# An antibody interface on the head-tail adaptor protein of Nostoc linckia

A methionine, preceded in the chain by two arginines, lies among the strands of the site considered here on the head-tail adaptor protein of Nostoc linckia. The binder is an antibody Fv, with each chain numbered sequentially. All structures and effects on binding come from prediction, so they are presumably reasonable guesses, but none is a measurement.

Target: MGEPFTFQPVNGQAGSKYGIFRDAYTGVDTDGVSIATVEPTIGVRLSDFSQAPRRMDICIIRGVTYRVLRSEPDGDGGSMLYLEKTGVS

Starting design: VH: QVQLVQSGGGLVKPGGSLRLSCAASGFNLNNYYMSWIRQAPGKGLEWVSDIVLLAGLIEYADFVKGRLTISRDNVKNSMYLHMNSLRVEDTAVYYCARGFNEEEVWGQGTLVTVSA VL: EIVMTQSPGTLSLSPGETATLSCRASQMDPYSDVAWYQQRRGQAPRLLIYGDSERATDTPDRFRGSGSGTDFILTISRLEPEDFAVYYCQYHSIKSATFGQGTKLEIK

Modelled complex:
Amino acid sequence: MGEPFTFQPVNGQAGSKYGIFRDAYTGVDTDGVSIATVEPTIGVRLSDFSQAPRRMDICIIRGVTYRVLRSEPDGDGGSMLYLEKTGVS
Amino acid sequence: QVQLVQSGGGLVKPGGSLRLSCAASGFNLNNYYMSWIRQAPGKGLEWVSDIVLLAGLIEYADFVKGRLTISRDNVKNSMYLHMNSLRVEDTAVYYCARGFNEEEVWGQGTLVTVSA
Amino acid sequence: EIVMTQSPGTLSLSPGETATLSCRASQMDPYSDVAWYQQRRGQAPRLLIYGDSERATDTPDRFRGSGSGTDFILTISRLEPEDFAVYYCQYHSIKSATFGQGTKLEIK
Repeated sequence: MGEPFTFQPVNGQAGSKYGIFRDAYTGVDTDGVSIATVEPTIGVRLSDFSQAPRRMDICIIRGVTYRVLRSEPDGDGGSMLYLEKTGVS
Repeated sequence: QVQLVQSGGGLVKPGGSLRLSCAASGFNLNNYYMSWIRQAPGKGLEWVSDIVLLAGLIEYADFVKGRLTISRDNVKNSMYLHMNSLRVEDTAVYYCARGFNEEEVWGQGTLVTVSA
Repeated sequence: EIVMTQSPGTLSLSPGETATLSCRASQMDPYSDVAWYQQRRGQAPRLLIYGDSERATDTPDRFRGSGSGTDFILTISRLEPEDFAVYYCQYHSIKSATFGQGTKLEIK
């Protein structure tokens, strides 16, 4: 079912939501050179939102603040939200 | 009735400081994306800051970086724009605004005049 | 920093005509969107369009936002007297919320 997080849309009121969070990581080759970066993501059910999450909406997950970069629907009522960790503000 | 009521403007000399107030009624400002926008007399709109108080997230325009800070008073349901090292070019009407939620909410604007 | 350039600076038209207002971003940010605001003389700005093309609740359907990449258009069909105002685009990106300098739509 996922873990709870706070969702603050740019347009609309903040609320509690549930999602499956996957933290960021960077892949490296044998020389230590970055070959891929995996953005942090949170998978959600779109029916839990009055409006689909979109660019610039805020997620607070495990006390850490993220900004939504984009939403990619999966075609089965879910969506993957791609995130960017914000500053310490 | 949902509104933002502003206060705290006025005349100040260059190098001076001023605190602008933005008080919300009919909603909790901690639950919304908030902004400060300014407009110099006879000029266009200029973004100043975006604020998500719930997240402690504040973004500032480059031209004000280091001179402005945001604070809040949860009991008064208010946020404050602390302006320091003011310059003549900071002369403007300053608006606070809430992110759209079925209706747009702007404060009435507060004039800040920076003049010797 | 992203710079938004609006054109034309002033557009003179008559009621009933169609206005086309342009807004250009100095660089592309695939995670950005554009909003359009109307400001009538002596009033606070009013949101018309957000998310490139979504009308705010009270925005008449004669207002249409379009565009992509760095080029964005606001089209106002069948101009009404109350539409003669200044229009601002805003390019909202991760670390920036820059306004264009405005287009004044005035009655011919």

At the outset, VH faces the target's Gln8 to Ala14 stretch and the strand residues Ile58, Ile60 and Thr65, while VL faces Arg54, Arg55, Met56 and Leu69. Both reach Arg67. Residues labelled VH or VL belong to the binder, and unlabelled ones to the target. Each round changes the baseline, the best design so far, and is compared with it.

## The strand surface and its flanking loops

Round 1 makes VH L54N + L57Y, and the variant is predicted to bind less strongly. In CDR-H2, VH Leu54 lies loosely against Thr6, Ala14 and Ile60, whereas asparagine only grazes Ile60. Tyrosine preserves the packing of VH Leu57 against Ile58 and Thr86 and adds a hydrogen bond to Arg67. That bond may not repay the cost of a bulkier ring, or of a polar amide beside an isoleucine.

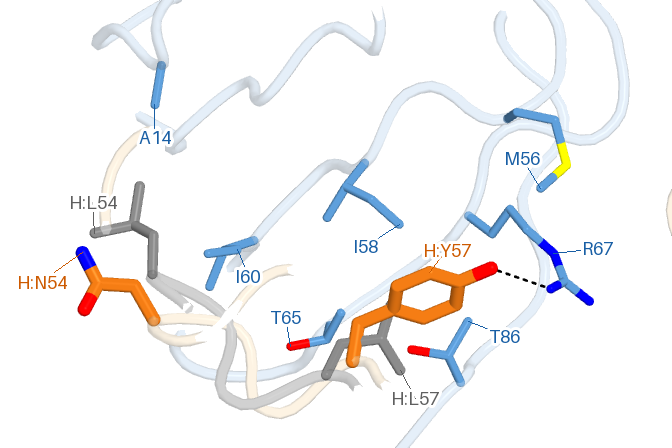
VH L54N + L57Y near Ile58, Ile60, Arg67 and Thr86, with old side chains gray, new ones orange and target residues blue. Only one of the repeated predictions is pictured each time, with dashes for its possible hydrogen bonds; the text follows the consensus of the predictions, so the two can differ.

With VH Y32T + N101F installed in round 2, the design is predicted to be an inferior binder. Threonine retains a backbone hydrogen bond to Gln8 but cannot cover Gly12 and Gln13 as the CDR-H1 tyrosine does. In CDR-H3, phenylalanine trades contact with Gly12 for Val10 and Arg54, and VH Glu102 gains a salt bridge to Arg54. Uncovering the loop plausibly outweighs these gains.

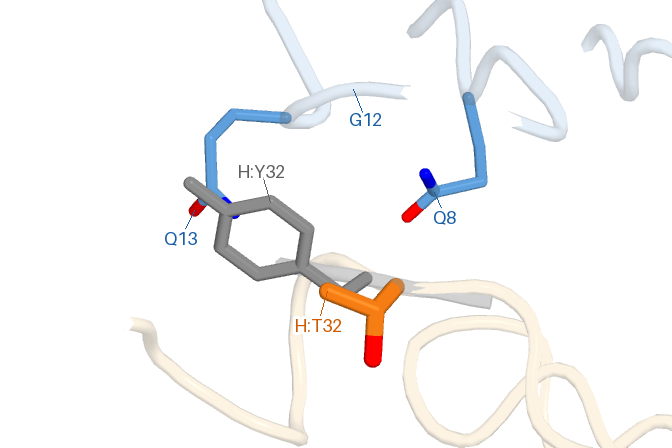
VH Y32T beside Gln8, Gly12 and Gln13.

In round 3, VL Y31I + Y50F + E54T + S93R has a roughly neutral predicted influence on binding, and the baseline stands. Isoleucine in CDR-L1 still rests against Arg55 and Leu69, without the tyrosine's hydrogen bonds to Arg55 and Arg70. VL positions 50 and 54 have little contact to lose, and the new VL Arg93 brings a like charge close to Arg55. This edge of the interface appears tolerant.

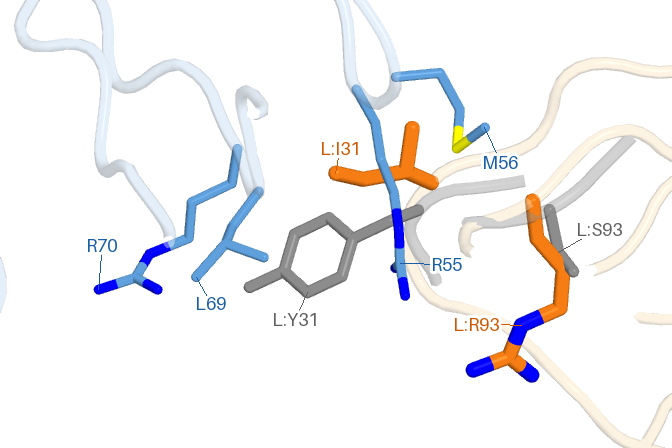
VL Y31I + S93R near Arg55, Met56, Leu69 and Arg70, with the old binder laid onto the new pose.

The VH L57F + F100I variant of round 4 is expected to bind less strongly. The ring at VH position 57 reaches Thr86 but no longer Ile58. Isoleucine in CDR-H3 packs against Val10 instead of Asn11, and the main-chain hydrogen bond with Gly12 disappears. Both changes conserve hydrophobicity, which suggests that shape matters too.

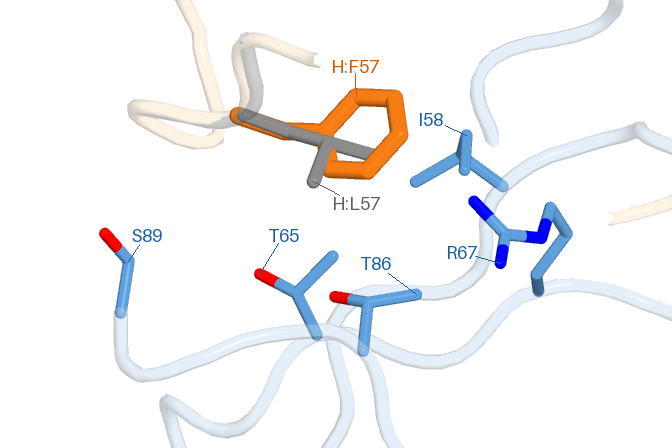
VH L57F among Ile58, Thr65, Arg67 and Thr86.

Round 5 installs VH N31H + Y32K + I58S with VL Y31F, and the result is expected to be a far inferior binder. No reliable pose emerges, so the new contacts are unknown. The original VH Asn31 and Tyr32 hold the stretch from Gln8 to Ala14, making their replacement a plausible cause. VH Ile58 has no steady target contact, while phenylalanine removes the hydroxyl of VL Tyr31, near Arg70.

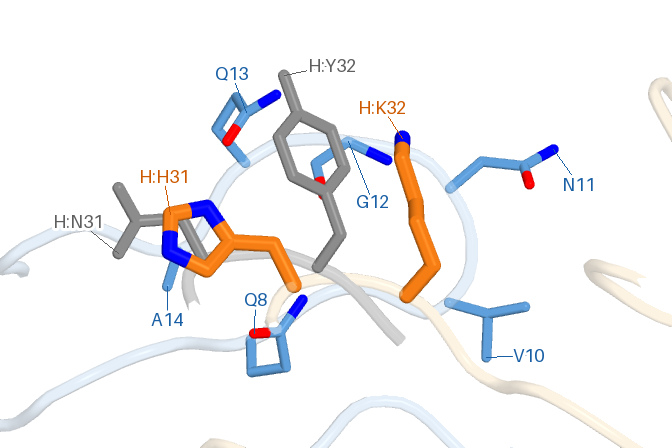
VH N31H + Y32K and the target stretch from Gln8 to Ala14.

## CDR-H3 and the Asn11 loop

In round 6, VH G99N with VL S93T favors binding in the prediction, and the variant becomes the baseline. Neither new residue does more than brush the target, asparagine at Val10, Asn11 and Gly12, and threonine at Met56. Nearby, VH Asn101 now packs against Asn11, although VL Ile94 loses its backbone hydrogen bond to Arg67. Replacing a flexible glycine may steady CDR-H3, but direct contacts explain little of the gain.

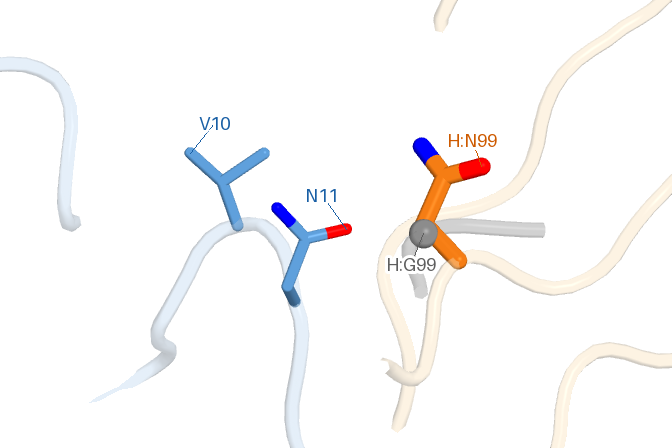
VH G99N beside Val10 and Asn11.

The VH L54I + N101A variant of round 7 is predicted to bind about as strongly, and is not retained. In the new baseline VH Leu54 rests on Thr6, and isoleucine extends that contact to Gln8. Alanine gives up the asparagine's hydrogen bond to Gln51 and most of its contact with Asn11. Either both changes matter little or they offset one another.

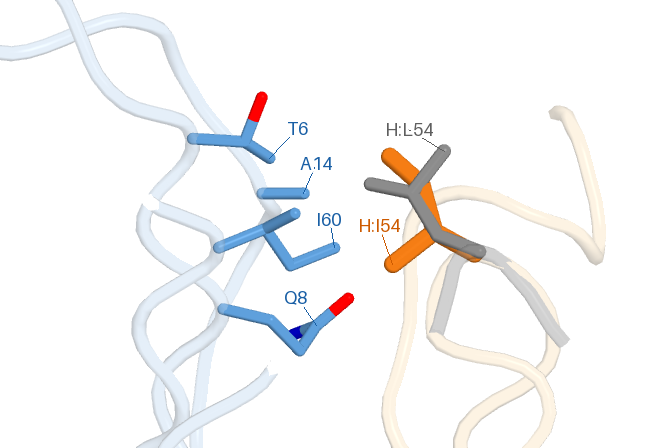
VH L54I near Thr6, Gln8, Ala14 and Ile60.

## CDR-H2 and the target's arginines

With VH L54F + E59M and VL S32A + Y50I installed in round 8, the design is predicted to be a far inferior binder. Phenylalanine adds Ile60 to the Thr6 contact, and the new VL residues preserve the backbone hydrogen bond to Arg55 and the packing against Asn11. Uncharged methionine, however, cannot replace the salt bridge from VH Glu59 to Arg67. This is the most evident loss, though VL His92 also leaves Met56 as VL Ile94 reaches it.

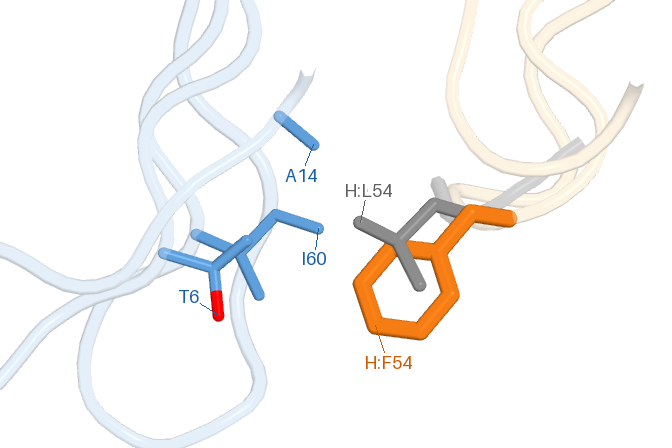
VH L54F near Thr6, Ala14 and Ile60.

In round 9, VH Y32S with VL G51K strongly disfavors predicted binding, and the complex cannot be placed with confidence. Serine removes the ring that covers Gly12 and Gln13 and hydrogen-bonds to the latter. Lysine puts a long, positive side chain where VL Gly51 offers its backbone to Arg54. Either could disrupt the interface.

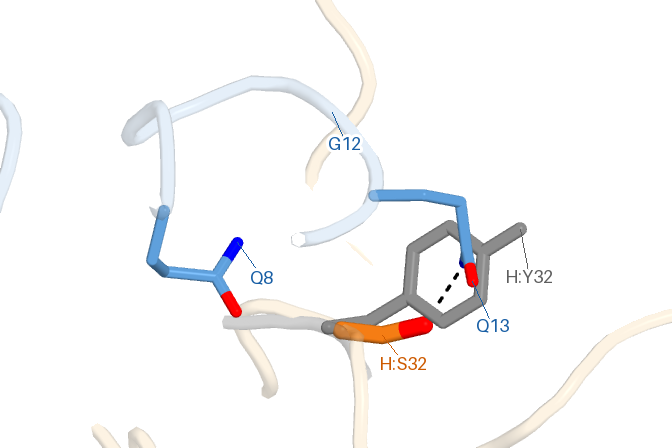
VH Y32S with Gln8, Gly12 and Gln13.

Round 10 pairs VH A55P with VL D33N, a variant expected to bind much less strongly. Its pose is again uncertain. VH Ala55 sits against Ile60, and proline may distort the CDR-H2 turn there. Asparagine keeps the size of VL Asp33 but lacks the charge needed for its salt bridge to Arg54.

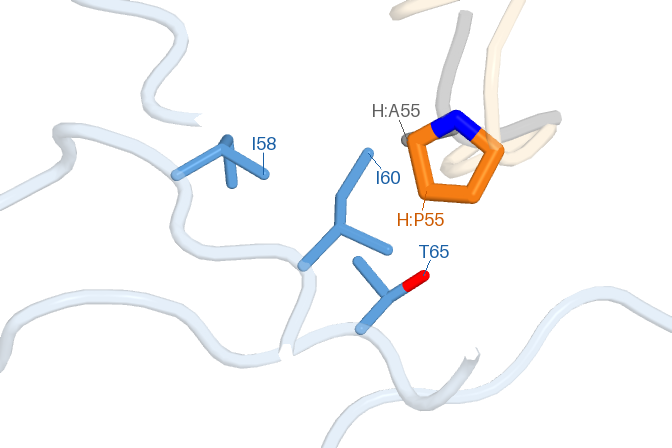
VH A55P near Ile58, Ile60 and Thr65.

With VH Y33Q + A55M + L57Y + N99D installed in round 11, a far inferior binder is expected. There is no dependable pose to inspect. The changes remove the ring lying on Val10, enlarge the residues facing Ile58, Ile60 and Thr65, and set a charge beside the Asn11 loop. Crowding is a reasonable suspicion, but no single change can be blamed.

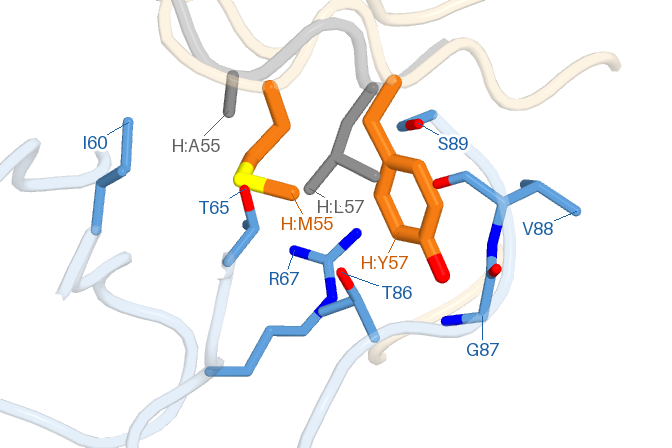
VH A55M + L57Y near Ile60, Thr65, Arg67 and Thr86, with the variant laid onto the earlier design's pose.

In round 12, VH L57A with VL Y50A strongly disfavors modelled binding. VH Leu57 spans Ile58, Thr65 and Thr86, a surface that alanine hardly reaches. The second alanine removes the framework tyrosine's packing against Asn11, and the salt bridge from VL Asp52 to Arg55 also goes. New backbone hydrogen bonds to Gln8 and Thr65 seem a poor substitute for the lost packing.

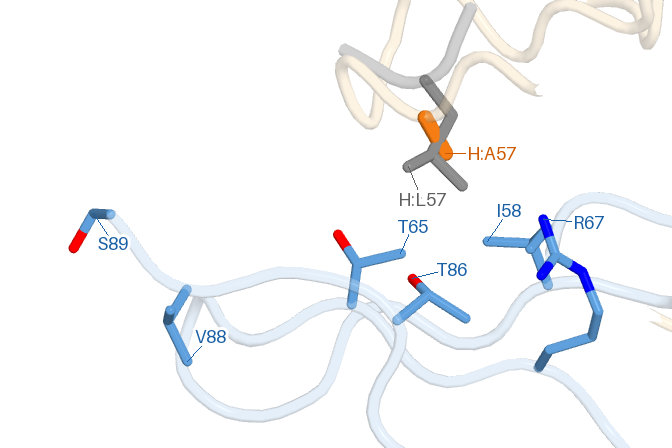
VH L57A with Ile58, Thr65, Arg67 and Thr86.

## CDR-L1, CDR-H1 and the loops they face

The VL S32G + Y50K variant of round 13 is computed to bind much less strongly. Glycine loses the serine's backbone hydrogen bond to Arg55, and lysine only skims Asn11 while adding positive charge near Arg54. The VH contacts also shift: VH Tyr33 gains Pro9, Met56 and Ile58, but VH Phe100 leaves Gly12 and VH Leu54 leaves Thr6. The two VL residues may therefore help to seat the whole Fv.

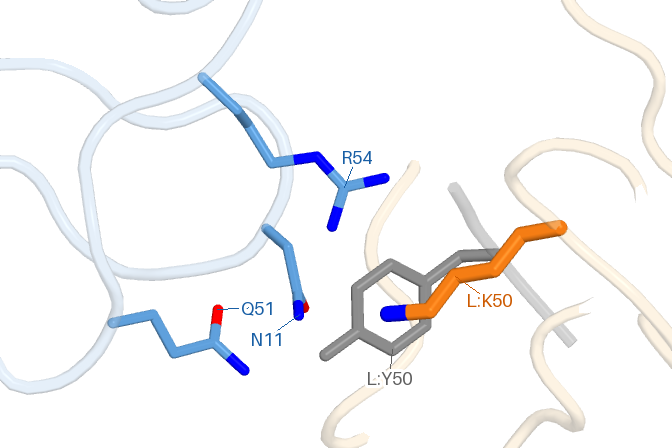
VL Y50K near Asn11, Gln51 and Arg54.

Round 14 installs VH N31L + Y32H with VL S32L + D33H, giving what is predicted to be a far inferior binder. Leucine in CDR-H1 keeps the main-chain bond with Ala14 and packs against Gln13 and Ala14, but the adjacent histidine loses Gly12 and the hydrogen bond to Gln13. Neither new VL residue holds a steady contact, so their links to Arg54 and Arg55 vanish, as does the VL Asp52 salt bridge. Releasing both arginines probably accounts for much of the decline.

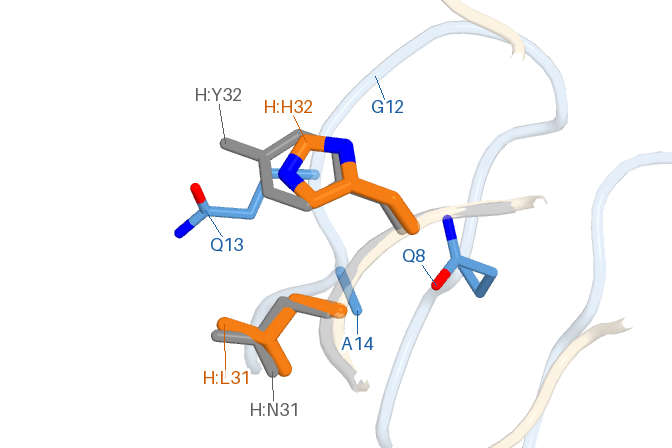
VH N31L + Y32H beside Gln8, Gly12, Gln13 and Ala14.

In round 15, VH A55P with VL D33G + Y50F + D52H strongly disfavors predicted binding. No trustworthy pose is found. The changes remove the acidic partners of Arg54 and Arg55, take the hydroxyl from the ring beside Asn11, and again place proline opposite Ile60. As in round 10, the proline and the lost charge cannot be judged separately.

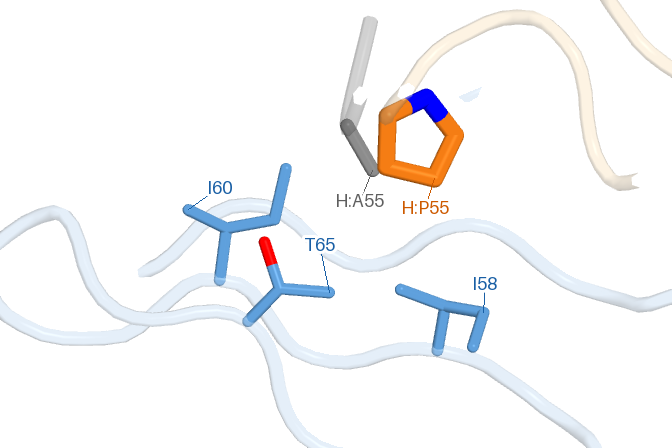
VH A55P shown with Ile58, Ile60 and Thr65.

## The CDR-H1 tyrosines and the CDR3 loops

The round 16 variant, VH Y32N + Y33S + G56T with VL I94D, is predicted to bind much less strongly. Without a credible pose, only the old contacts offer guidance. Small polar residues replace the rings covering Val10, Gly12 and Gln13, and threonine replaces a glycine with little target contact. Aspartate might complement the charge of Arg67, but it sacrifices the nonpolar surface that VL Ile94 lays against that residue.

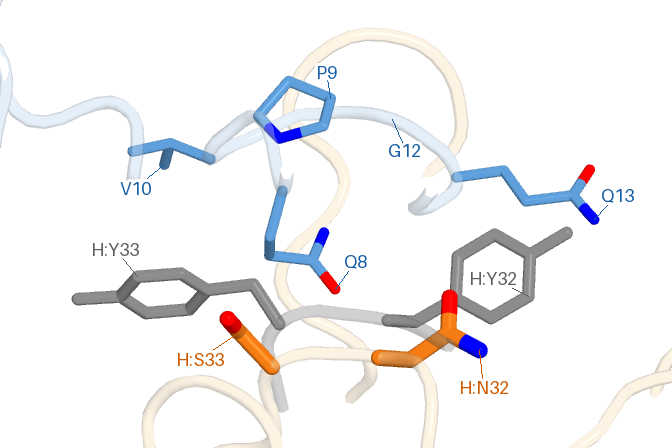
VH Y32N + Y33S near Gln8, Val10, Gly12 and Gln13, with the variant laid onto the earlier design's pose.

With VH N99Y and VL S32G installed in round 17, the design is expected to be an inferior binder. Tyrosine only grazes Val10, giving up the asparagine's light contact with Asn11 and Gly12, and VH Leu54 slips from Thr6. Glycine keeps the backbone hydrogen bond to Arg55 this time, so it does not necessarily break that bond. The ring may be too large for its place in CDR-H3, though the contacts are inconclusive.

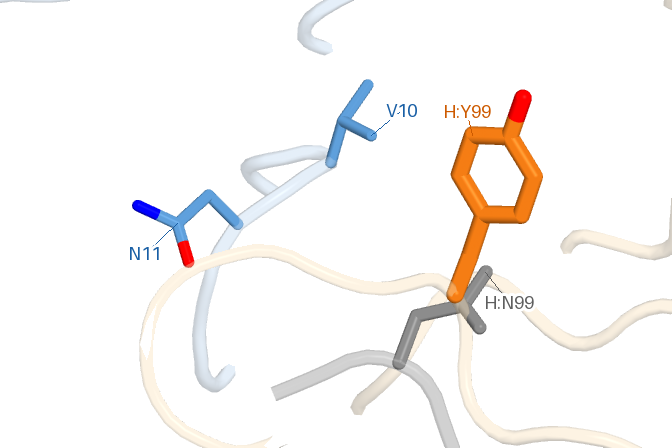
VH N99Y beside Val10 and Asn11.

In round 18, VH L54I with VL D33E + H92R + I94L favors binding in the prediction and becomes the baseline. The longer glutamate keeps the salt bridge to Arg54 while packing against Arg55 and Met56. In CDR-L3, arginine takes over the histidine's contact with Met56, and leucine reaches both Met56 and Arg67, restoring the backbone hydrogen bond to the latter. VH Ile54 stays on Thr6. Fuller enclosure of the nonpolar methionine plausibly explains the gain, despite loss of the VL Asp52 salt bridge.

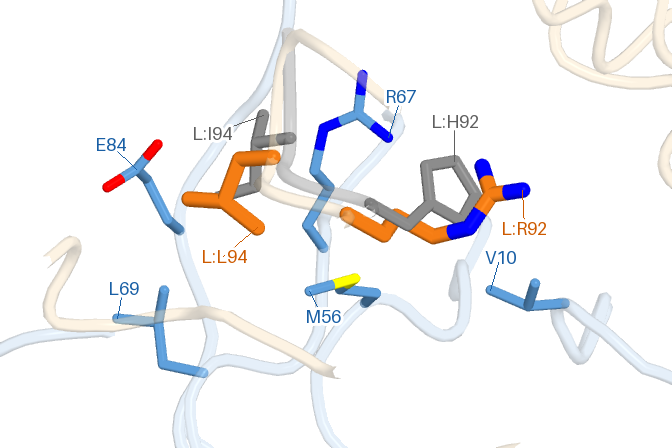
VL H92R + I94L near Met56, Arg67 and Leu69.

## The interface as a whole

The best design overall carries the changes of rounds 6 and 18, namely VH L54I + G99N and VL D33E + H92R + S93T + I94L. It is predicted to bind far better than the starting design, and its modelled interface is of moderate confidence.

Final design: VH: QVQLVQSGGGLVKPGGSLRLSCAASGFNLNNYYMSWIRQAPGKGLEWVSDIVLIAGLIEYADFVKGRLTISRDNVKNSMYLHMNSLRVEDTAVYYCARNFNEEEVWGQGTLVTVSA VL: EIVMTQSPGTLSLSPGETATLSCRASQMDPYSEVAWYQQRRGQAPRLLIYGDSERATDTPDRFRGSGSGTDFILTISRLEPEDFAVYYCQYRTLKSATFGQGTKLEIK

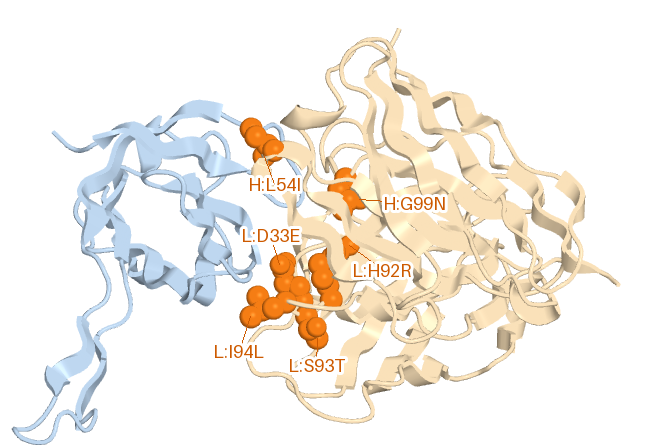
The whole final complex, with the target pale blue, the binder pale orange and side chains that differ from the start as orange spheres.

Because the changes come in groups, preferences at single positions remain inferences. The predictions favor acidic partners for two arginines, with glutamate or aspartate at VL position 33 for Arg54 and glutamate at VH position 59 for Arg67. Between them, Met56 appears best served by side chains long enough to enclose it, as VL Glu33, Arg92 and Leu94 do. VL Ser32 and Gly51 add backbone hydrogen bonds to Arg55 and Arg54.

Along the loop from Val10 to Gln13, the predictions favor aromatic cover from VH Tyr32, Tyr33 and Phe100 and VL Tyr50, with a modest asparagine at VH position 99. Across the strands they favor fitted aliphatic residues: leucine or isoleucine at VH position 54, alanine at 55 and leucine at 57.

They weigh against removing the acids that face Arg54 and Arg67, replacing the CDR-H1 tyrosines, placing lysine at VL position 50 or 51, and introducing proline or bulky rings into CDR-H2. An added hydrogen bond or salt bridge does not by itself improve predicted binding when close packing is lost elsewhere.